The target is a DNA-binding protein from Actinomycetes.

Target sequence: MTEDRAAVPPSDLTPRIGKVATRELAHHGYTRYEDLTRATAKELLAIHGVGPTSIRILGEELAERGSGFREG

Starting binder sequence: MEELLKEFEEFLKILKKIFNLIKGLFSKKAIKNFKKMIREIEKLMKALKESNGENEEEIIRELEKAMTKLSRFLRNLIIIAKAKKEEND

Folding the sequences together gives this model.
Amino acid sequence: MTEDRAAVPPSDLTPRIGKVATRELAHHGYTRYEDLTRATAKELLAIHGVGPTSIRILGEELAERGSGFREG
Amino acid sequence: MEELLKEFEEFLKILKKIFNLIKGLFSKKAIKNFKKMIREIEKLMKALKESNGENEEEIIRELEKAMTKLSRFLRNLIIIAKAKKEEND
């Protein structure tokens, strides 16, 4: 059955990163920008579907919010 | 005290120089956020200079927090700049 096929969890992250990055980040617990401040860029890059383009876009969004990724 | 203030001033000068090298890559909103953090640090440094020793430890703690926040913000901008260079779709 199952009705537990992977549904995309709700995400506040910009759609500019694309559906794959959005889904993979959500599955790893990153659905809000404050979640990203608890992760380093290196940790996020290790996630399937999250590459330099996603990091640039998310970083730009964090910078506009006066925030940034966690220091390593 | 004067030595500590000088250290904060020199560190801030370095952060401003780095920011000026990369600011063209970022939005007006991100630049506005950086400038706001600078103004807060400058306000705290002025308060420390004028404190006559009272509340000195509290001001130093707030200044260290503000410097850490600014440094983290700038490091994030550097990460973005590097990611932009590495975009090879």
């Amino acid at each position: 059955m199952t009705e537990d096929r992977a549904a995309v969890p709700p995400s506040d992250l910009t759609p500019r990163i694309g559906k794959v990055a959005t889904r993979e980040l959500a599955h790893h617990g990153y659905t809000r920008y404050e979640d990203l401040t608890r992760a380093t860029a290196k940790e996020l890059l290790a996630i399937h579907g999250v590459g330099p383009t996603s990091i640039r876009i998310l970083g730009e969004e964090l910078a506009e919010r006066g925030s940034g990724f966690r220091e390593g | 005290m004067e030595e500590l203030l000088k250290e904060f001033e020199e560190f801030l000068k370095i952060l401003k120089k780095i920011f000026n090298l990369i600011k063209g890559l970022f939005s007006k909103k991100a630049i506005k956020n950086f400038k706001k953090m600078i103004r807060e640090i400058e306000k705290l440094m002025k308060a420390l200079k004028e404190s006559n020793g009272e509340n000195e430890e509290e001001i130093i703690r707030e200044l260290e927090k503000a410097m850490t926040k600014l440094s983290r913000f700038l490091r994030n901008l550097i990460i973005i700049a590097k990611a932009k260079k590495e975009e090879n779709d």

None of these binders has been made or assayed, so every structure and every effect on binding is a prediction.

## Round 1: F73L

F73L ranks far worse than the starting design, which remains the template, the design on which each new replacement is made. On the binder's third helix, F73 lies against target A63 and G66, whereas the leucine variant cannot be placed reliably on the target. Such small target residues leave a shallow surface that an aromatic ring probably covers better than a branched side chain.

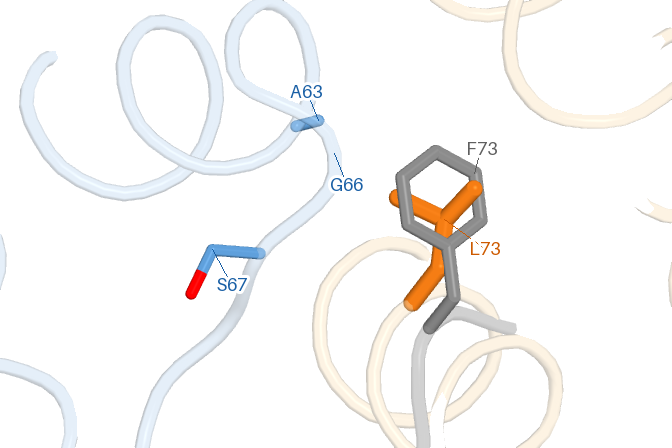
F73L beside target A63, G66 and S67, with the old side chain gray, the new one orange and target residues blue. These views use one predicted model apiece and draw its polar contacts as dashes; the discussion ignores those that don't recur across predictions.

## Round 2: E86K

E86K is predicted to be tolerated, ranking about level with the template, and is not carried forward. Near the end of the binder's third helix, glutamate and lysine both rest against target P52. Proline offers no charged partner, which may explain why reversing the charge matters so little.

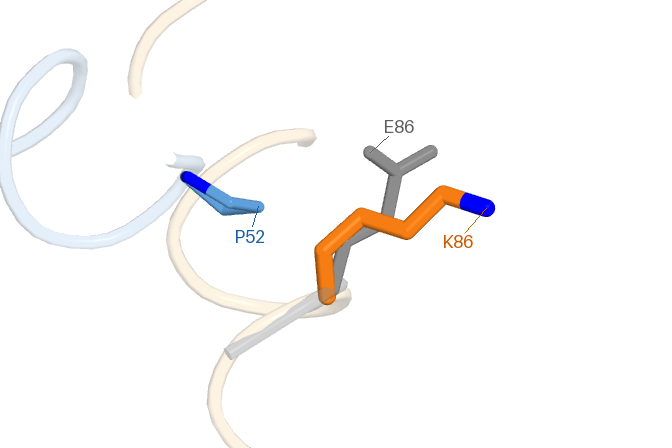
E86K with target P52.

## Round 3: N33K

The replacement N33K ranks worse. From the binder's second helix, N33 hydrogen-bonds to the backbone of target A63 and E64 and touches G66, where a target helix ends. With lysine, the binding geometry becomes uncertain. A short amide seems better suited to these backbone groups than a long, flexible cation.

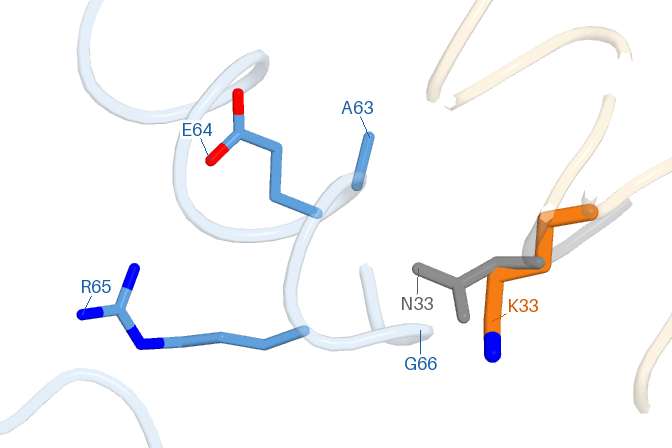
N33K with target A63, E64, R65 and G66.

## Round 4: E87N

E87N is predicted to be severely damaging. Binder E87, late in the third helix, lies against target T53 and R56 and forms a salt bridge with the arginine. The asparagine variant yields no dependable pose. It gives up both charge and reach, and either loss could be responsible.

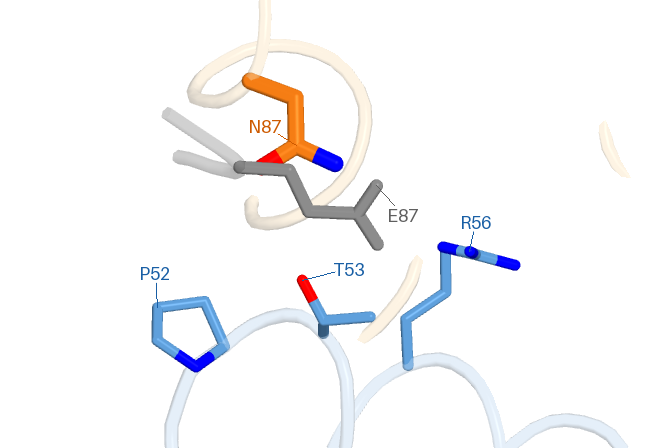
E87N, laid onto the earlier design's pose, with target P52, T53 and R56.

## Round 5: K29R + K69G

Together, K29R + K69G rank worse than the template. Binder K29, on the second helix, leans on target E64, while binder K69, on the third, only grazes target G66. The variant has no well-defined placement. Glycine could loosen the helix, but this pair alone cannot show which replacement is at fault.

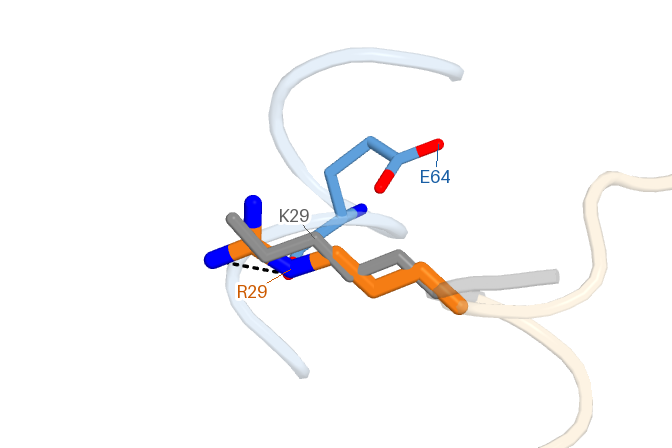
K29R with target E64.

## Round 6: K29R

On its own, K29R also ranks worse. The lysine's contact with target E64 again gives way to an uncertain pose, so the glycine is not needed for a setback. Arginine keeps the positive charge, suggesting that its broader tip fits poorly, although the contacts do not settle this.

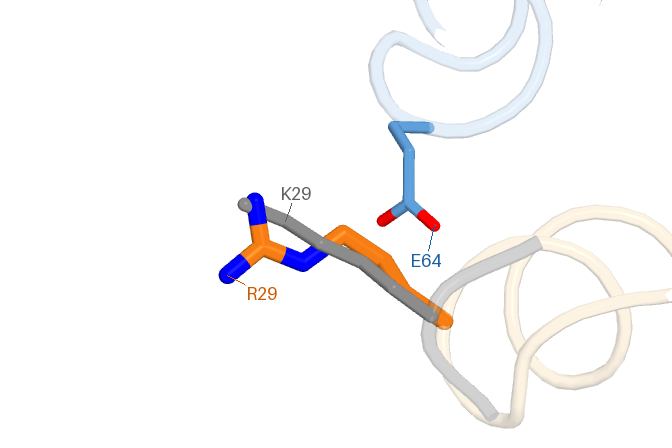
The single replacement K29R beside target E64.

## Round 7: F73S

The prediction for F73S is strongly damaging. Serine removes the binder ring that covers target A63 and G66, and no convincing arrangement of the complex remains. As with leucine, the likely problem is the loss of a broad nonpolar face.

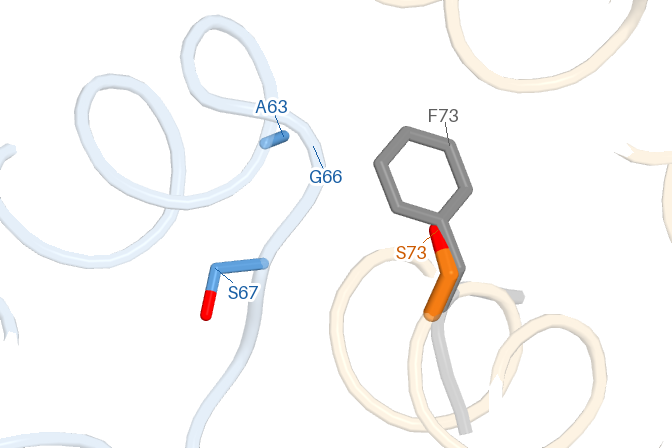
F73S with target A63, G66 and S67.

## Round 8: S27K

S27K ranks worse. Binder S27 sits in the loop before the second helix and hydrogen-bonds to target E64. Lysine could in principle pair with that glutamate, yet the variant does not dock consistently. The site may need a small hydrogen-bond donor more than an opposite charge.

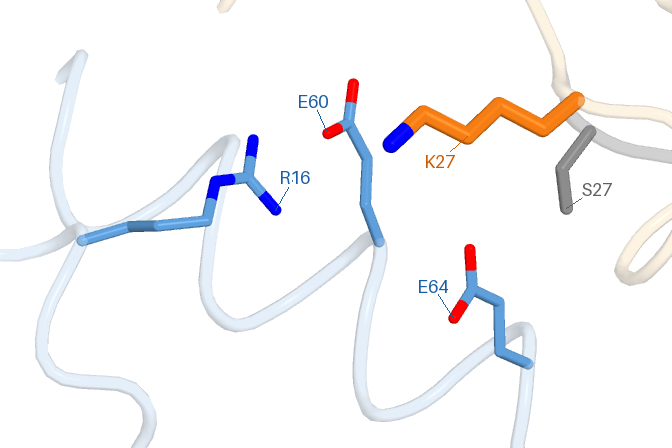
S27K with target R16, E60 and E64.

## Round 9: R72E + I80N

R72E + I80N is predicted to be highly damaging. On the binder's third helix, R72 brushes target G68, F69 and E71, and I80 sits against target R56, G59 and E60. The variant's position is unresolved. A new acid near target E71 and a polar amide in place of a nonpolar contact are both plausible causes, and their effects cannot be separated.

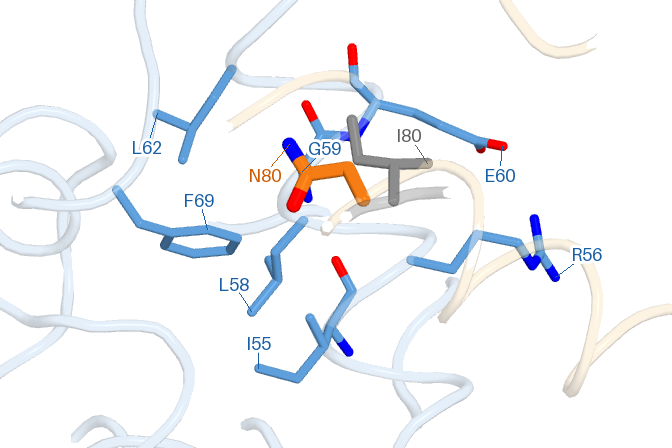
I80N, laid onto the earlier design's pose, with target I55, R56, L58, G59, E60, L62 and F69.

## Round 10: K84E

With K84E, the design ranks worse. Binder K84, on the third helix, rests against target R56, so glutamate might seem a natural partner, but the variant finds no reliable pose. One possibility is that the added acid is unwelcome near target E60 and binder E87.

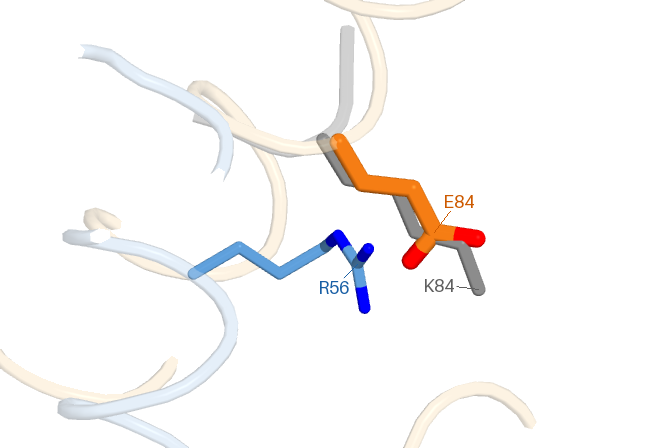
K84E with target R56.

## Round 11: S27Y

S27Y ranks far worse than the template. Tyrosine retains a hydroxyl but holds it much farther from the binder's loop than the serine that bonds to target E64, and the docking becomes uncertain. Together with the lysine result, this suggests little room for a large side chain.

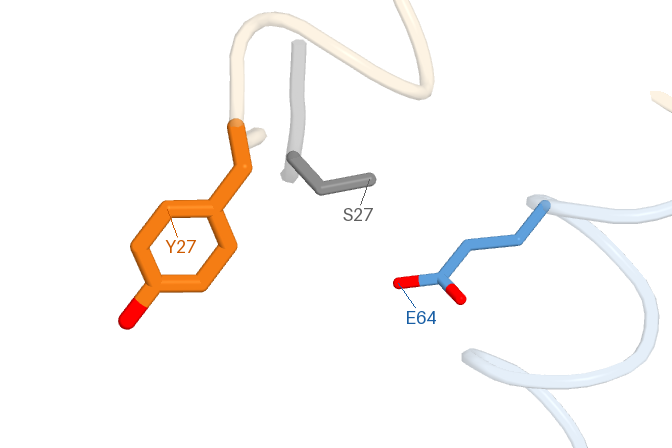
S27Y with target E64.

## Round 12: I80L + D89H

The pair I80L + D89H is predicted to be very damaging, and the starting design stays the template. Binder I80 meets target R56, G59 and E60, while D89, the binder's last residue, has no persistent target contact. The variant lacks a trustworthy pose. The change of branching at position 80 is the more natural suspect, but it is not tested alone.

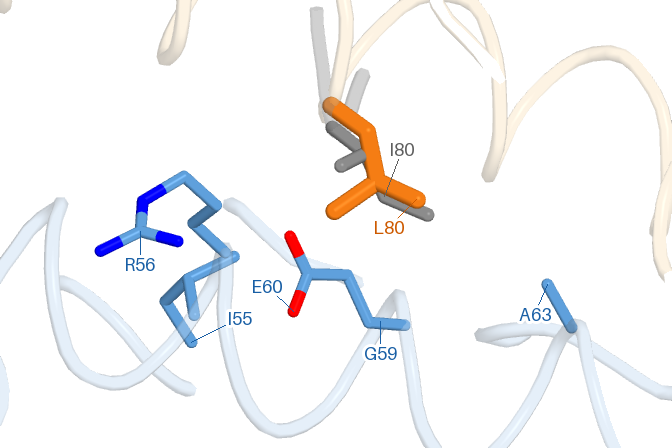
I80L with target I55, R56, G59, E60 and A63.

## Round 13: R75N

R75N is predicted to be strongly advantageous and becomes the template. At this third-helix position, asparagine lies against target E71, just as arginine does. The differences appear elsewhere: binder S71 gains a hydrogen bond to target E71, binder R72 gains one involving backbone with the same residue, and binder I80 loses contact with target R56. A shorter side chain may let the target's terminal loop settle closer to the helix, outweighing the loss of a positive charge near an acid.

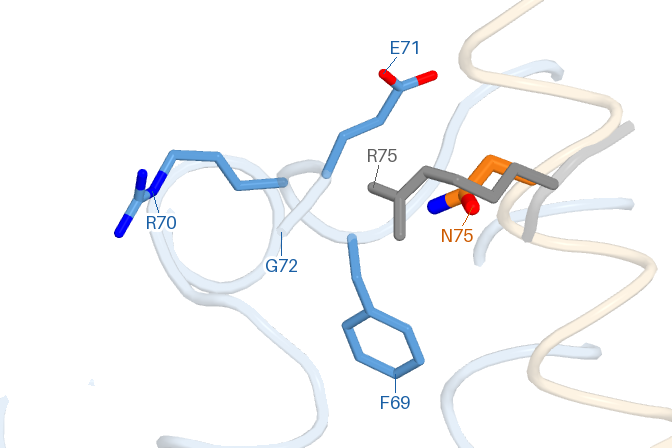
R75N with target F69, R70, E71 and G72.

## Round 14: N76T

N76T ranks better again, and the template now carries R75N + N76T. Binder N76 hydrogen-bonds to the backbone of target G59 and F69 and touches G68. Threonine keeps the bond to F69, gives up the one to G59, and fits against G59, G68 and F69. Its hydroxyl and methyl group seem to suit a site that offers both exposed backbone and nonpolar surface.

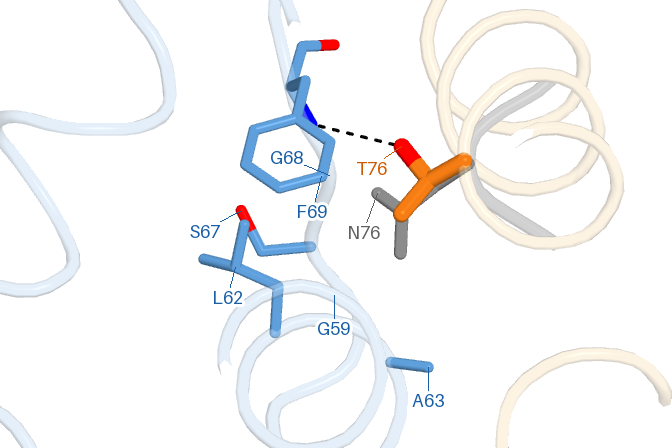
N76T with target G59, L62, A63, S67, G68 and F69.

## Round 15: F73S

Repeated on this template, F73S ranks worse. The complex retains a pose this time, but binder S73 only skims target S67, and the phenylalanine's contacts with target A63 and G66 are gone. The improved contacts nearby may hold the binder in place without making up for the ring.

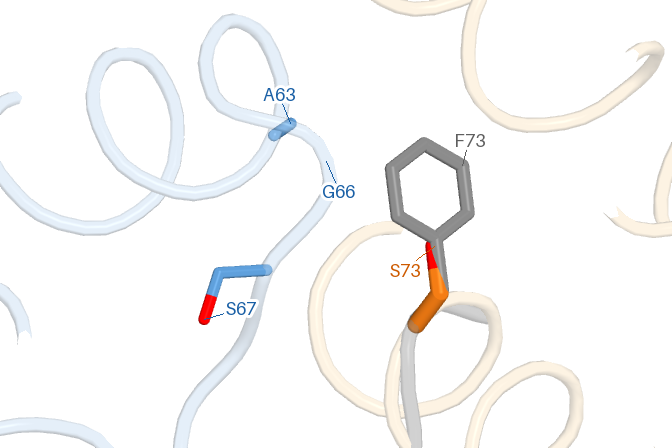
F73S beside target A63, G66 and S67.

## Round 16: E87D

E87D is predicted to be severely damaging. Aspartate preserves the salt bridge to target R56 but not the glutamate's packing against T53 and R56. Binder R72, I79 and K84 also lose their packing against target E71, F69 and R56, respectively. Charge alone appears insufficient: the shorter acid may shift the helix as it reaches for the arginine, and asparagine in round 4 shares that short reach.

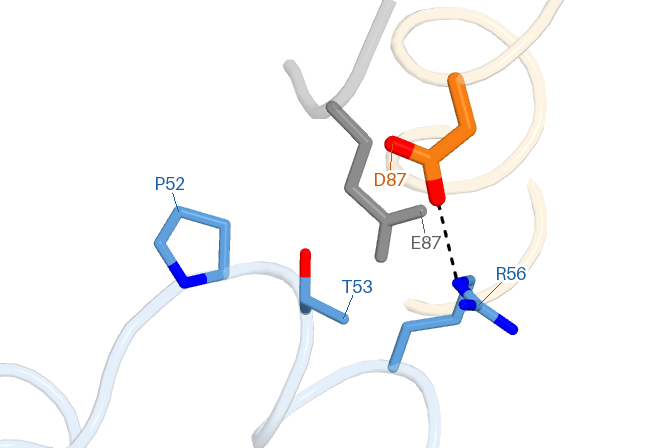
E87D with target P52, T53 and R56.

## Round 17: R72N + D89Q

R72N + D89Q ranks better, and both replacements enter the template. Binder R72 lies along target G68, F69 and E71, with a backbone hydrogen bond to E71. Asparagine instead meets target F69 and R70 and hydrogen-bonds to the backbone of E71. Binder position 89 still makes no lasting contact.

Elsewhere, binder F73 adds target S67, binder I79 loses target A41 and F69, and binder K84 loses target R56. A compact amide plausibly suits the loop's backbone, but neither replacement can be credited individually.

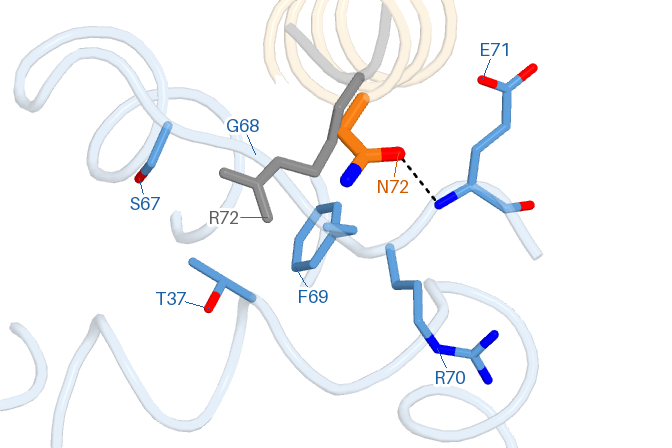
R72N with target T37, S67, G68, F69, R70 and E71.

## Round 18: F73S

On the updated template, F73S ranks far worse. Binder F73 now spans target A63, G66 and S67, and with serine the placement is again unreliable. Serine falls short on each template tried, supporting the inference that this patch needs a large nonpolar cover.

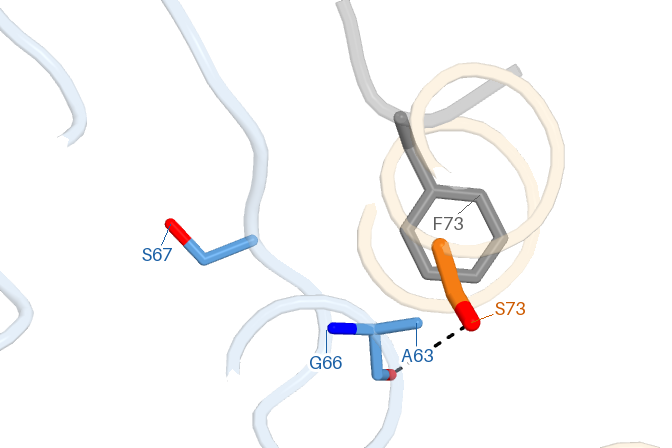
F73S near target A63, G66 and S67.

## Round 19: N33R + N72A

N33R + N72A is predicted to be highly damaging, so the template is kept. Binder R33 retains the hydrogen bond to the backbone of target E64 and the contact with G66 and adds one with R65, but loses the bond to A63. Binder A72 merely brushes target G68, F69 and E71, without the asparagine's hydrogen bond. Binder S27 also loses its bond to target E64. Both ends of the target loop seem less well held, though the blame cannot be divided.

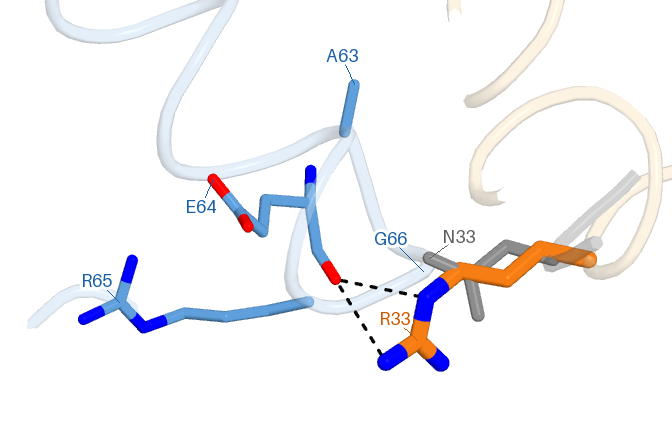
N33R with target A63, E64, R65 and G66.

## The final design and what the target wants

The best design carries R72N + R75N + N76T + D89Q. It ranks far better than the start, and its interface is predicted with confidence.

Final binder sequence: MEELLKEFEEFLKILKKIFNLIKGLFSKKAIKNFKKMIREIEKLMKALKESNGENEEEIIRELEKAMTKLSNFLNTLIIIAKAKKEENQ

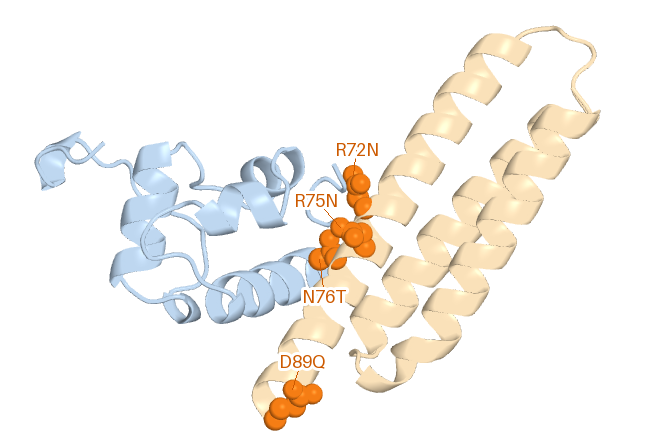
The whole final complex, with the target pale blue, the binder pale orange and side chains that differ from the start as orange spheres.

Along the target loop from G68 to E71, the predictions favor compact polar side chains on the binder's third helix. Asparagine at 75 brings the largest gain, threonine at 76 combines packing with a backbone hydrogen bond, and binder S71 and N72 bond to target E71, although N72 is only tested alongside Q89.

Around the end of the target helix, from A63 to S67, they favor phenylalanine at binder position 73, with small hydrogen-bonding residues at 27 and 33 and lysine at 29. Binder M37 also touches target G66 but is never varied.

Farther back along that helix, the preferred partner for target R56 is a full-length glutamate at binder position 87, with A83 alongside. Binder K84 ends up in a salt bridge with target E60, and binder I80 covers target G59 and E60, though the evidence for isoleucine comes only from paired replacements. Position 86 accepts either charge.

The predictions argue against leucine or serine at binder position 73, a shorter side chain at 87, glutamate at 84, arginine at 29, and long or bulky residues at 27 and 33. An opposite charge near a target residue is not enough without a side chain that fits.